# Nanobody variants against a Rhodobacterales ribbon-helix-helix domain-containing protein

Target sequence: MSRPVKRSLTLKGHRTSVSLEDDFWKAFRDIAAEKNLPINVLAAKIDAERDLDTGLASAIRLYVLHHFRNAS

Starting nanobody (VHH): EVQLVESGGRLVRTGGSLRLSCAASGLTPSIALYSWFRQAPGKEREVVADIANPGDPTWHADFVKGRFTISRDNAKNTVYLQMNSLKPEDTAVYYCARKDSSAKDRRFHWGQGTQVTVSS

In silico complex, binder last:
Amino acid sequence: MSRPVKRSLTLKGHRTSVSLEDDFWKAFRDIAAEKNLPINVLAAKIDAERDLDTGLASAIRLYVLHHFRNAS
Amino acid sequence: EVQLVESGGRLVRTGGSLRLSCAASGLTPSIALYSWFRQAPGKEREVVADIANPGDPTWHADFVKGRFTISRDNAKNTVYLQMNSLKPEDTAVYYCARKDSSAKDRRFHWGQGTQVTVSS
């Protein structure tokens, strides 16, 4: 079972952190690479679009899962 | 060999509530996506809600937001769909499905479905 690990991100010039499991973090980086986007740009987009009651780490997990659900 | 068994579907009146259960047999991998889908007569199967292991993040389709809630009991290896304020339009066969992030075969594994019928 993977443990969440603190990951550093920069959003709109401010440092923040999210706690994500290794598998989710790797998948998130792979999605950003596939889209030719810097990871901080993708994280900022997710942060801007997330529901008010959803934390950033949870929003990133959902993003990864929706990508995973839609993959063949 | 994952097996998913849905239960709880039945006939209810408009405005009523139901809880569907999806019992998974076998070991749950460290990362898995569970989804509820539904298929009404003459329509394509559509995703209703998602929940994942670990961390239990959830997503709900707009057409069920505020009415349906997906949840999971890790100890029981069971996923639930709480359905409130049911409408005749919710009548469908509801399917539980799972996709493993680490599985060699990344296809959904499907349950048999459970019929939900909402009368006027």

The site on this ribbon-helix-helix protein is mostly helical, with nonpolar F24, L62, L65 and F68 among polar and charged residues. Target R69 forms a salt bridge with binder D50 and lies against binder L33, V47 and F108, while target H66 meets binder D50 and W59. The nanobody's CDR3 covers target F68, and CDR1 and CDR2 together reach target E21, D23 and F24.

All structures and binding effects here are computed, and none has been measured. Numbering runs sequentially along each chain rather than by an antibody scheme. Each variant is built on and compared with the baseline, the best design so far.

## 1. F108D

The CDR3 mutation F108D reduces predicted binding. The phenylalanine rests against target R69, and with aspartate the model finds no reliable pose. A short acid apparently cannot replace the ring, despite the nearby positive charge.

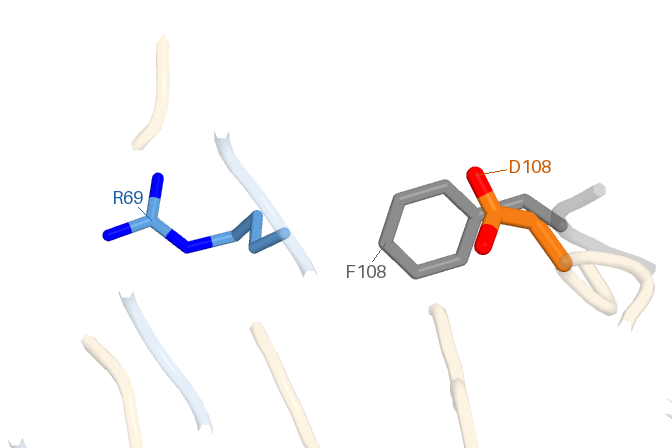
F108D is shown beside target R69, with the old side chain gray, the new one orange and the target blue. Here and below, any dashes link polar atoms that lie close in one sampled model; some don't hold up in repeat predictions, and the text doesn't count them.

## 2. D50E and W59Q

With D50E and W59Q in CDR2, the nanobody is predicted to bind more weakly. Binder D50 pairs with target R69 and hydrogen-bonds to target H66, which binder W59 also contacts. The variant's placement is uncertain, and either the longer acid or the missing ring could be responsible.

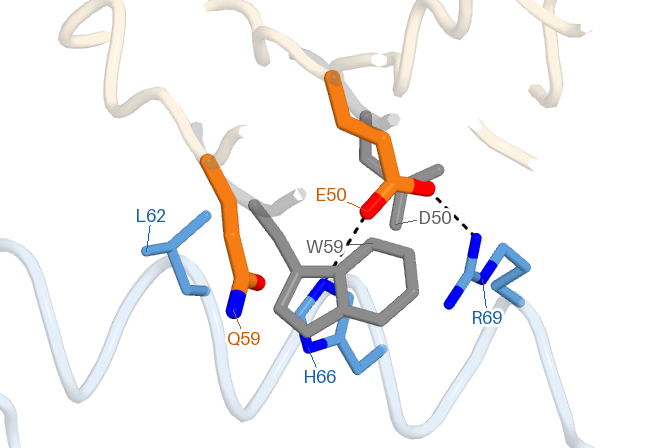
D50E and W59Q are shown with target L62, H66 and R69.

## 3. S101T

S101T in CDR3 leaves predicted binding essentially unchanged and is not kept. Threonine retains serine's contact with target F68 and adds target L65, while binder K99 loses its hydrogen bond to the backbone of target R69. One extra methyl group seems to bring little net benefit.

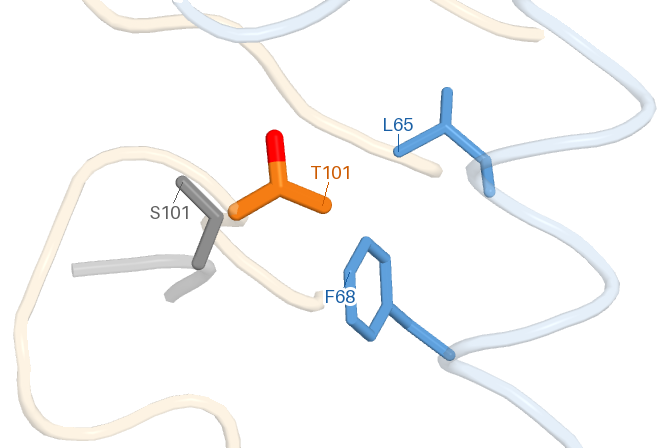
S101T appears beside target L65 and F68.

## 4. D50W

The D50W variant is less likely to bind, by the model. Tryptophan removes the carboxylate that engages target H66 and R69, and no dependable complex emerges. Lost charge pairing and added bulk are both plausible causes.

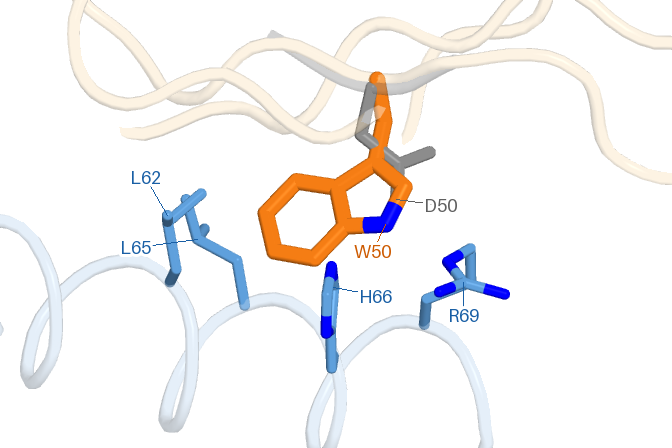
D50W is laid onto the baseline pose near target L62, L65, H66 and R69.

## 5. S35Y and S101I

Combining S35Y in CDR1 with S101I in CDR3 is inferior by the score. Binder S35 only grazes target R69, and binder S101 lies against target F68. Both side chains grow at once and the resulting pose is unreliable, so this variant cannot separate their effects.

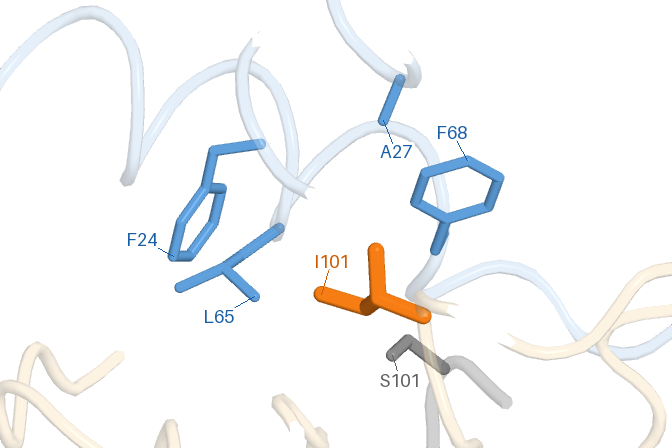
S101I is shown with target F24, A27, L65 and F68.

## 6. S35D

Predicted binding is reduced by S35D. An acid might be expected to strengthen serine's marginal contact with target R69, but the nanobody is no longer placed with confidence. One possibility is that this position has little room for anything larger than serine.

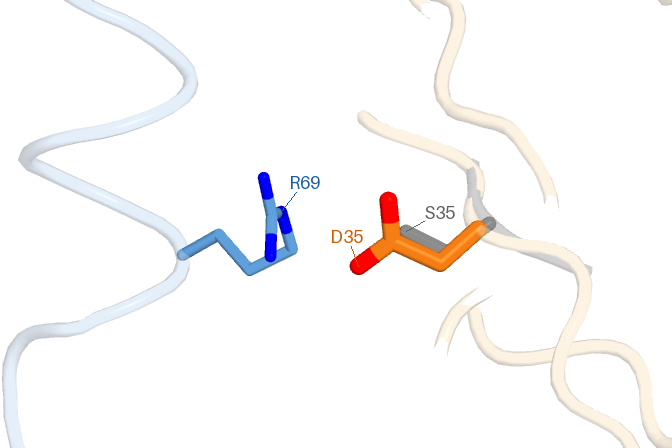
S35D is overlaid on the baseline pose beside target R69.

## 7. S35R

S35R is also predicted to bind more weakly. It puts a long, positive side chain near target R69 and yields no trustworthy pose. Since both charges fare poorly here, a preference for a small, neutral residue fits better than repulsion alone.

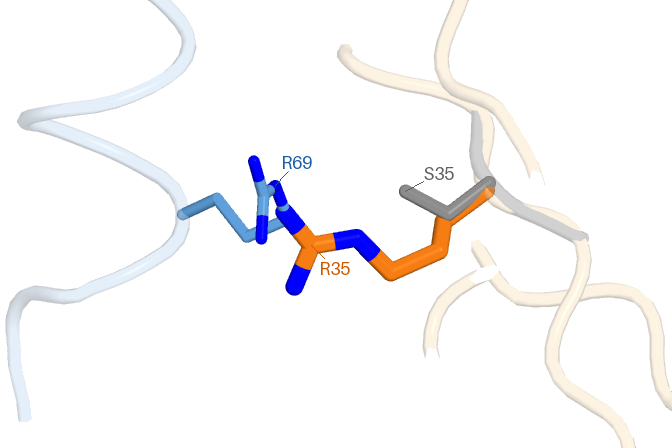
S35R is superimposed on the baseline pose next to target R69.

## 8. F108E

With F108E, predicted binding is about the same, so the starting design remains the baseline. Glutamate only brushes target R69, and binder V47 and D50 stop packing against that arginine. Binder K99 gains contact with it but loses a hydrogen bond to the backbone of target A71. The ring thus appears replaceable, and glutamate's extra reach may explain why it is tolerated where aspartate is not.

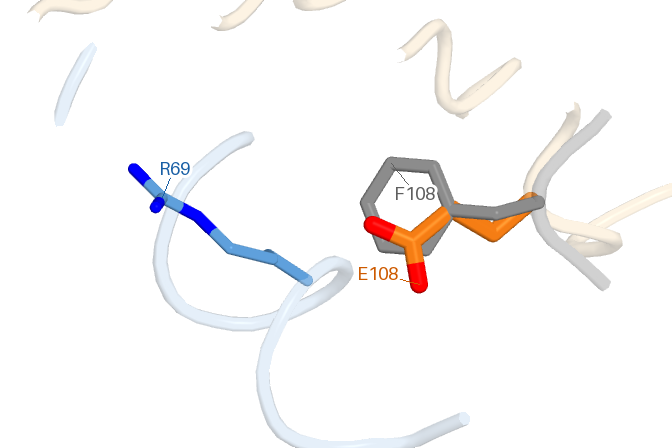
F108E is shown next to target R69.

## 9. W59D and K99W

Together, W59D in CDR2 and K99W in CDR3 reduce predicted binding. They remove the ring lying against target H66 and the amine that hydrogen-bonds to the backbone of target F68, R69 and A71. The model settles on no convincing arrangement, and either loss could matter.

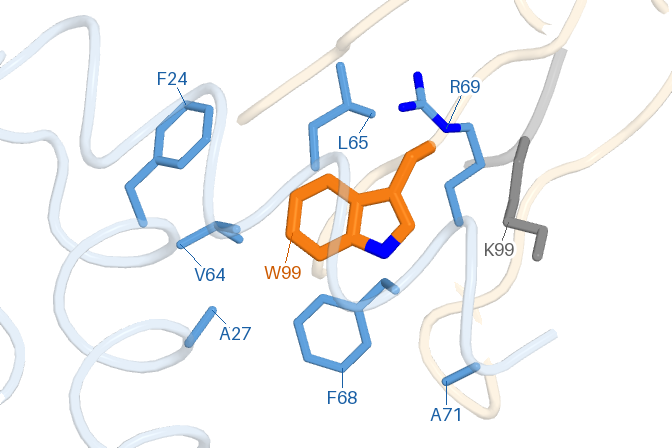
K99W is drawn among target residues including L65, F68, R69 and A71.

## 10. I31L and T58M

The variant carrying I31L in CDR1 and T58M in CDR2 is predicted to bind more tightly and becomes the baseline. Isoleucine contacts target D23 and F24, whereas leucine here contacts only F24. Binder position 58 skims target L62 before and after, and binder P57 gains contact with target L65. A better fit to the nonpolar surface is plausible, but neither mutation can be credited alone.

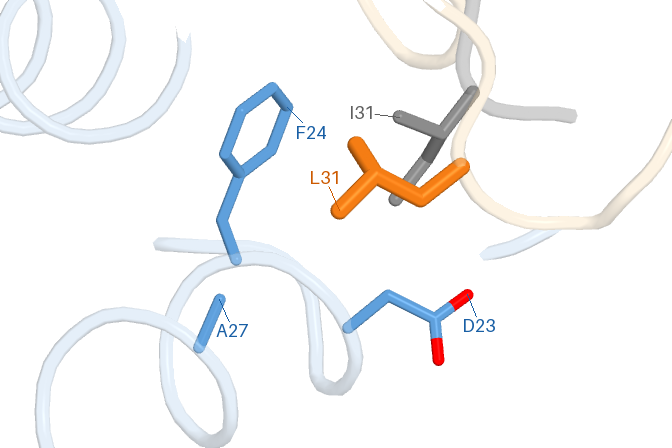
I31L appears with target D23, F24 and A27.

## 11. L31D and P54L

L31D in CDR1 with P54L in CDR2 greatly reduces predicted binding. Both original residues touch target F24, and the proline also meets target E21. The variant has no reliable pose. Aspartate probably suits an aromatic patch flanked by acids poorly, although its effect is not isolated.

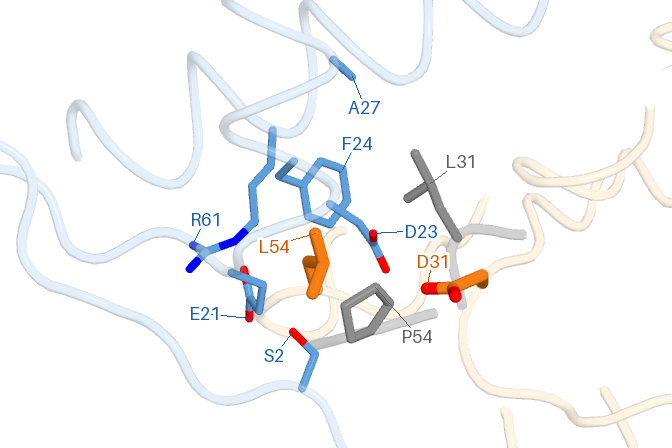
L31D and P54L are laid onto the baseline pose near target E21, D23 and F24.

## 12. K99W

On its own, K99W is inferior to the baseline by the score. Tryptophan still lies against target F68 but makes none of lysine's hydrogen bonds to the target backbone. Binder P57 also loses target L65, though binder D50 gains a hydrogen bond to target H66 relative to this baseline. Lysine's value probably lies in satisfying exposed carbonyls at the end of the target helix.

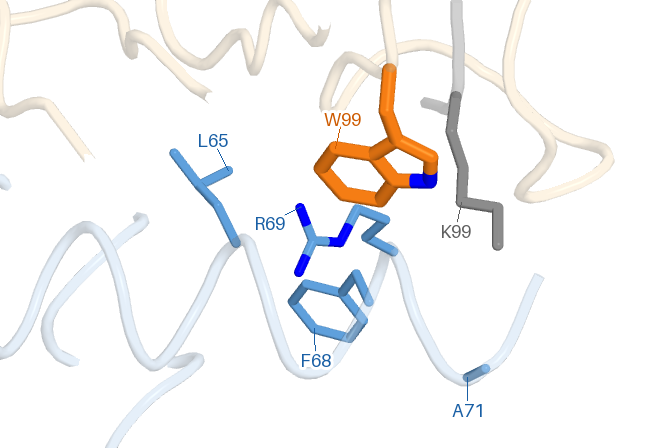
K99W is shown with target L65, F68, R69 and A71.

## 13. P57V

Predicted binding is effectively unchanged by P57V in CDR2, and proline stays. Valine keeps the contacts with target F24, R61 and L65 and adds L62, while binder D50 picks up target L65. Either compact nonpolar residue seems adequate, and extra contacts need not mean a better design.

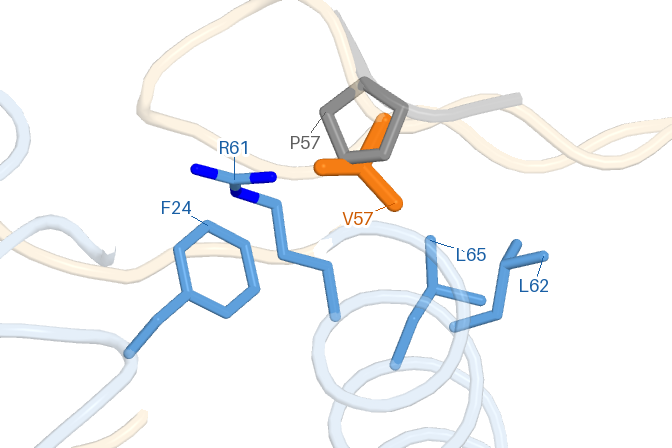
P57V appears among target F24, R61, L62 and L65.

## 14. L33Y

L33Y in CDR1 makes the nanobody far less likely to bind, by the model. Leucine sits against target F68 and R69 in the baseline, and tyrosine leaves the complex poorly defined. This central position may be too confined for a rigid ring with a polar tip.

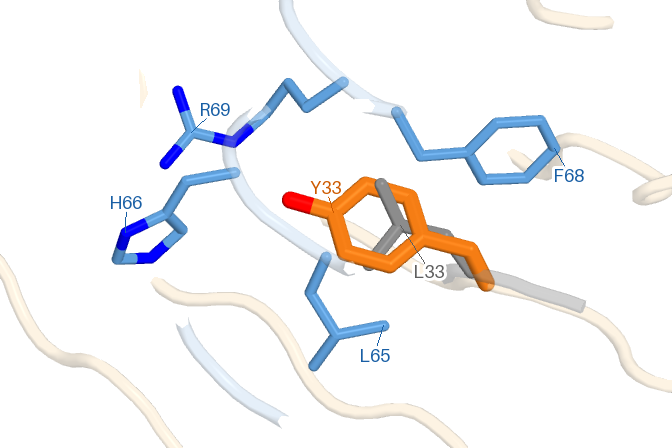
L33Y is overlaid on the baseline pose with target L65, H66, F68 and R69.

## 15. P54G and K99F

Pairing P54G with K99F sharply reduces predicted binding. Glycine removes the side chain touching target E21 and F24 and may loosen CDR2, while phenylalanine cannot reproduce lysine's hydrogen bonds to the target backbone. No credible pose remains, and each mutation's share is unknown.

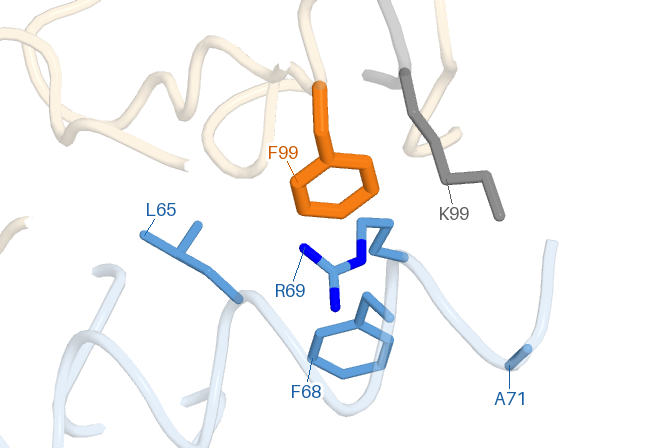
K99F is drawn beside target L65, F68, R69 and A71.

## 16. P54I

P54I improves predicted binding and is carried forward. Isoleucine touches target E21 and F24, as proline does. Elsewhere, binder L31 reaches target F68, binder A52 reaches target F24, and binder R106 forms a salt bridge with target E34. The branched side chain may help the loops settle more closely onto the site.

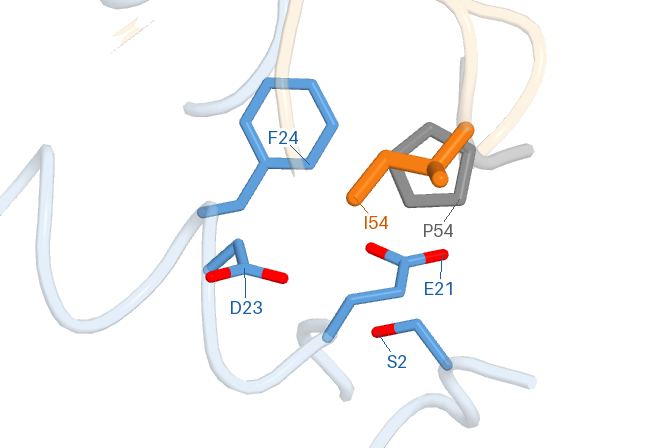
P54I is shown with target S2, E21, D23 and F24.

## 17. S101I

With S101I alone, the nanobody is predicted to bind much more tightly, and the mutation is kept. Isoleucine holds the contact with target F68 and extends to V64. Binder P57 gains target L62, while binder L31 and L33 lose target F68. Isoleucine likely fills nonpolar space that serine and threonine cannot. This points to S35Y as the liability in variant 5, although the baselines differ.

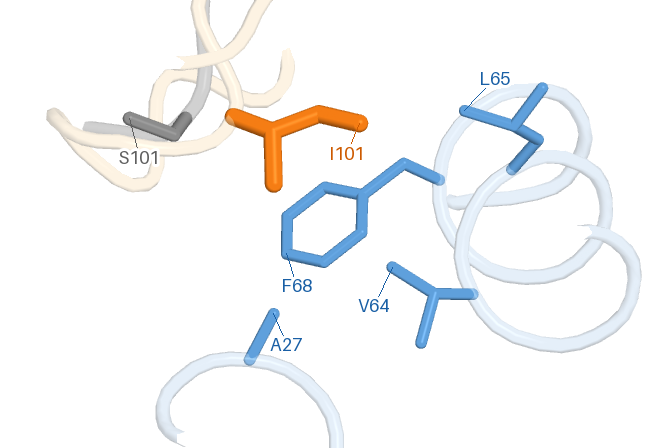
S101I appears with target A27, V64, L65 and F68.

## The resulting design

The best design carries I31L, P54I, T58M and S101I. Its predicted binding is greatly improved over the start, and its interface is modelled with confidence.

Final sequence: EVQLVESGGRLVRTGGSLRLSCAASGLTPSLALYSWFRQAPGKEREVVADIANIGDPMWHADFVKGRFTISRDNAKNTVYLQMNSLKPEDTAVYYCARKDISAKDRRFHWGQGTQVTVSS

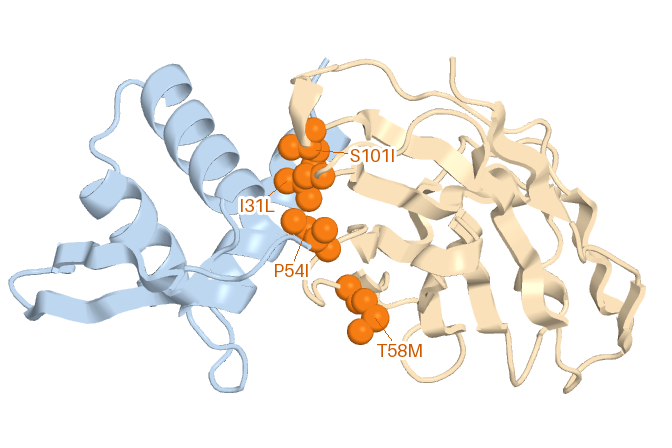
The final complex shows the target in pale blue and the binder in pale orange, with side chains changed from the start as orange spheres.

## What this target wants

The predictions favor aliphatic side chains over the target's nonpolar surface. The clearest cases are binder I101 against target V64 and F68, and binder I54 against target F24. Binder L31 and a compact residue at 57 also cover that surface, though I31L and T58M are supported only as a pair.

Polar partners complete the modelled interface. Binder D50 engages target H66 and R69, W59 supports it against that histidine, and binder K99 hydrogen-bonds to the backbone of target F68 and A71. Binder S30, K104 and R106 pair with target D23, D30 and E34 respectively, but no variant tests them.

The predictions argue against large aromatics at binder positions 33, 50 and 99, which do best as leucine, aspartate and lysine. They also favor keeping serine at 35. Adding acids near target R69 brings no predicted gain: aspartate at binder 35 or 108 is unfavorable, and glutamate at 108 is merely tolerated.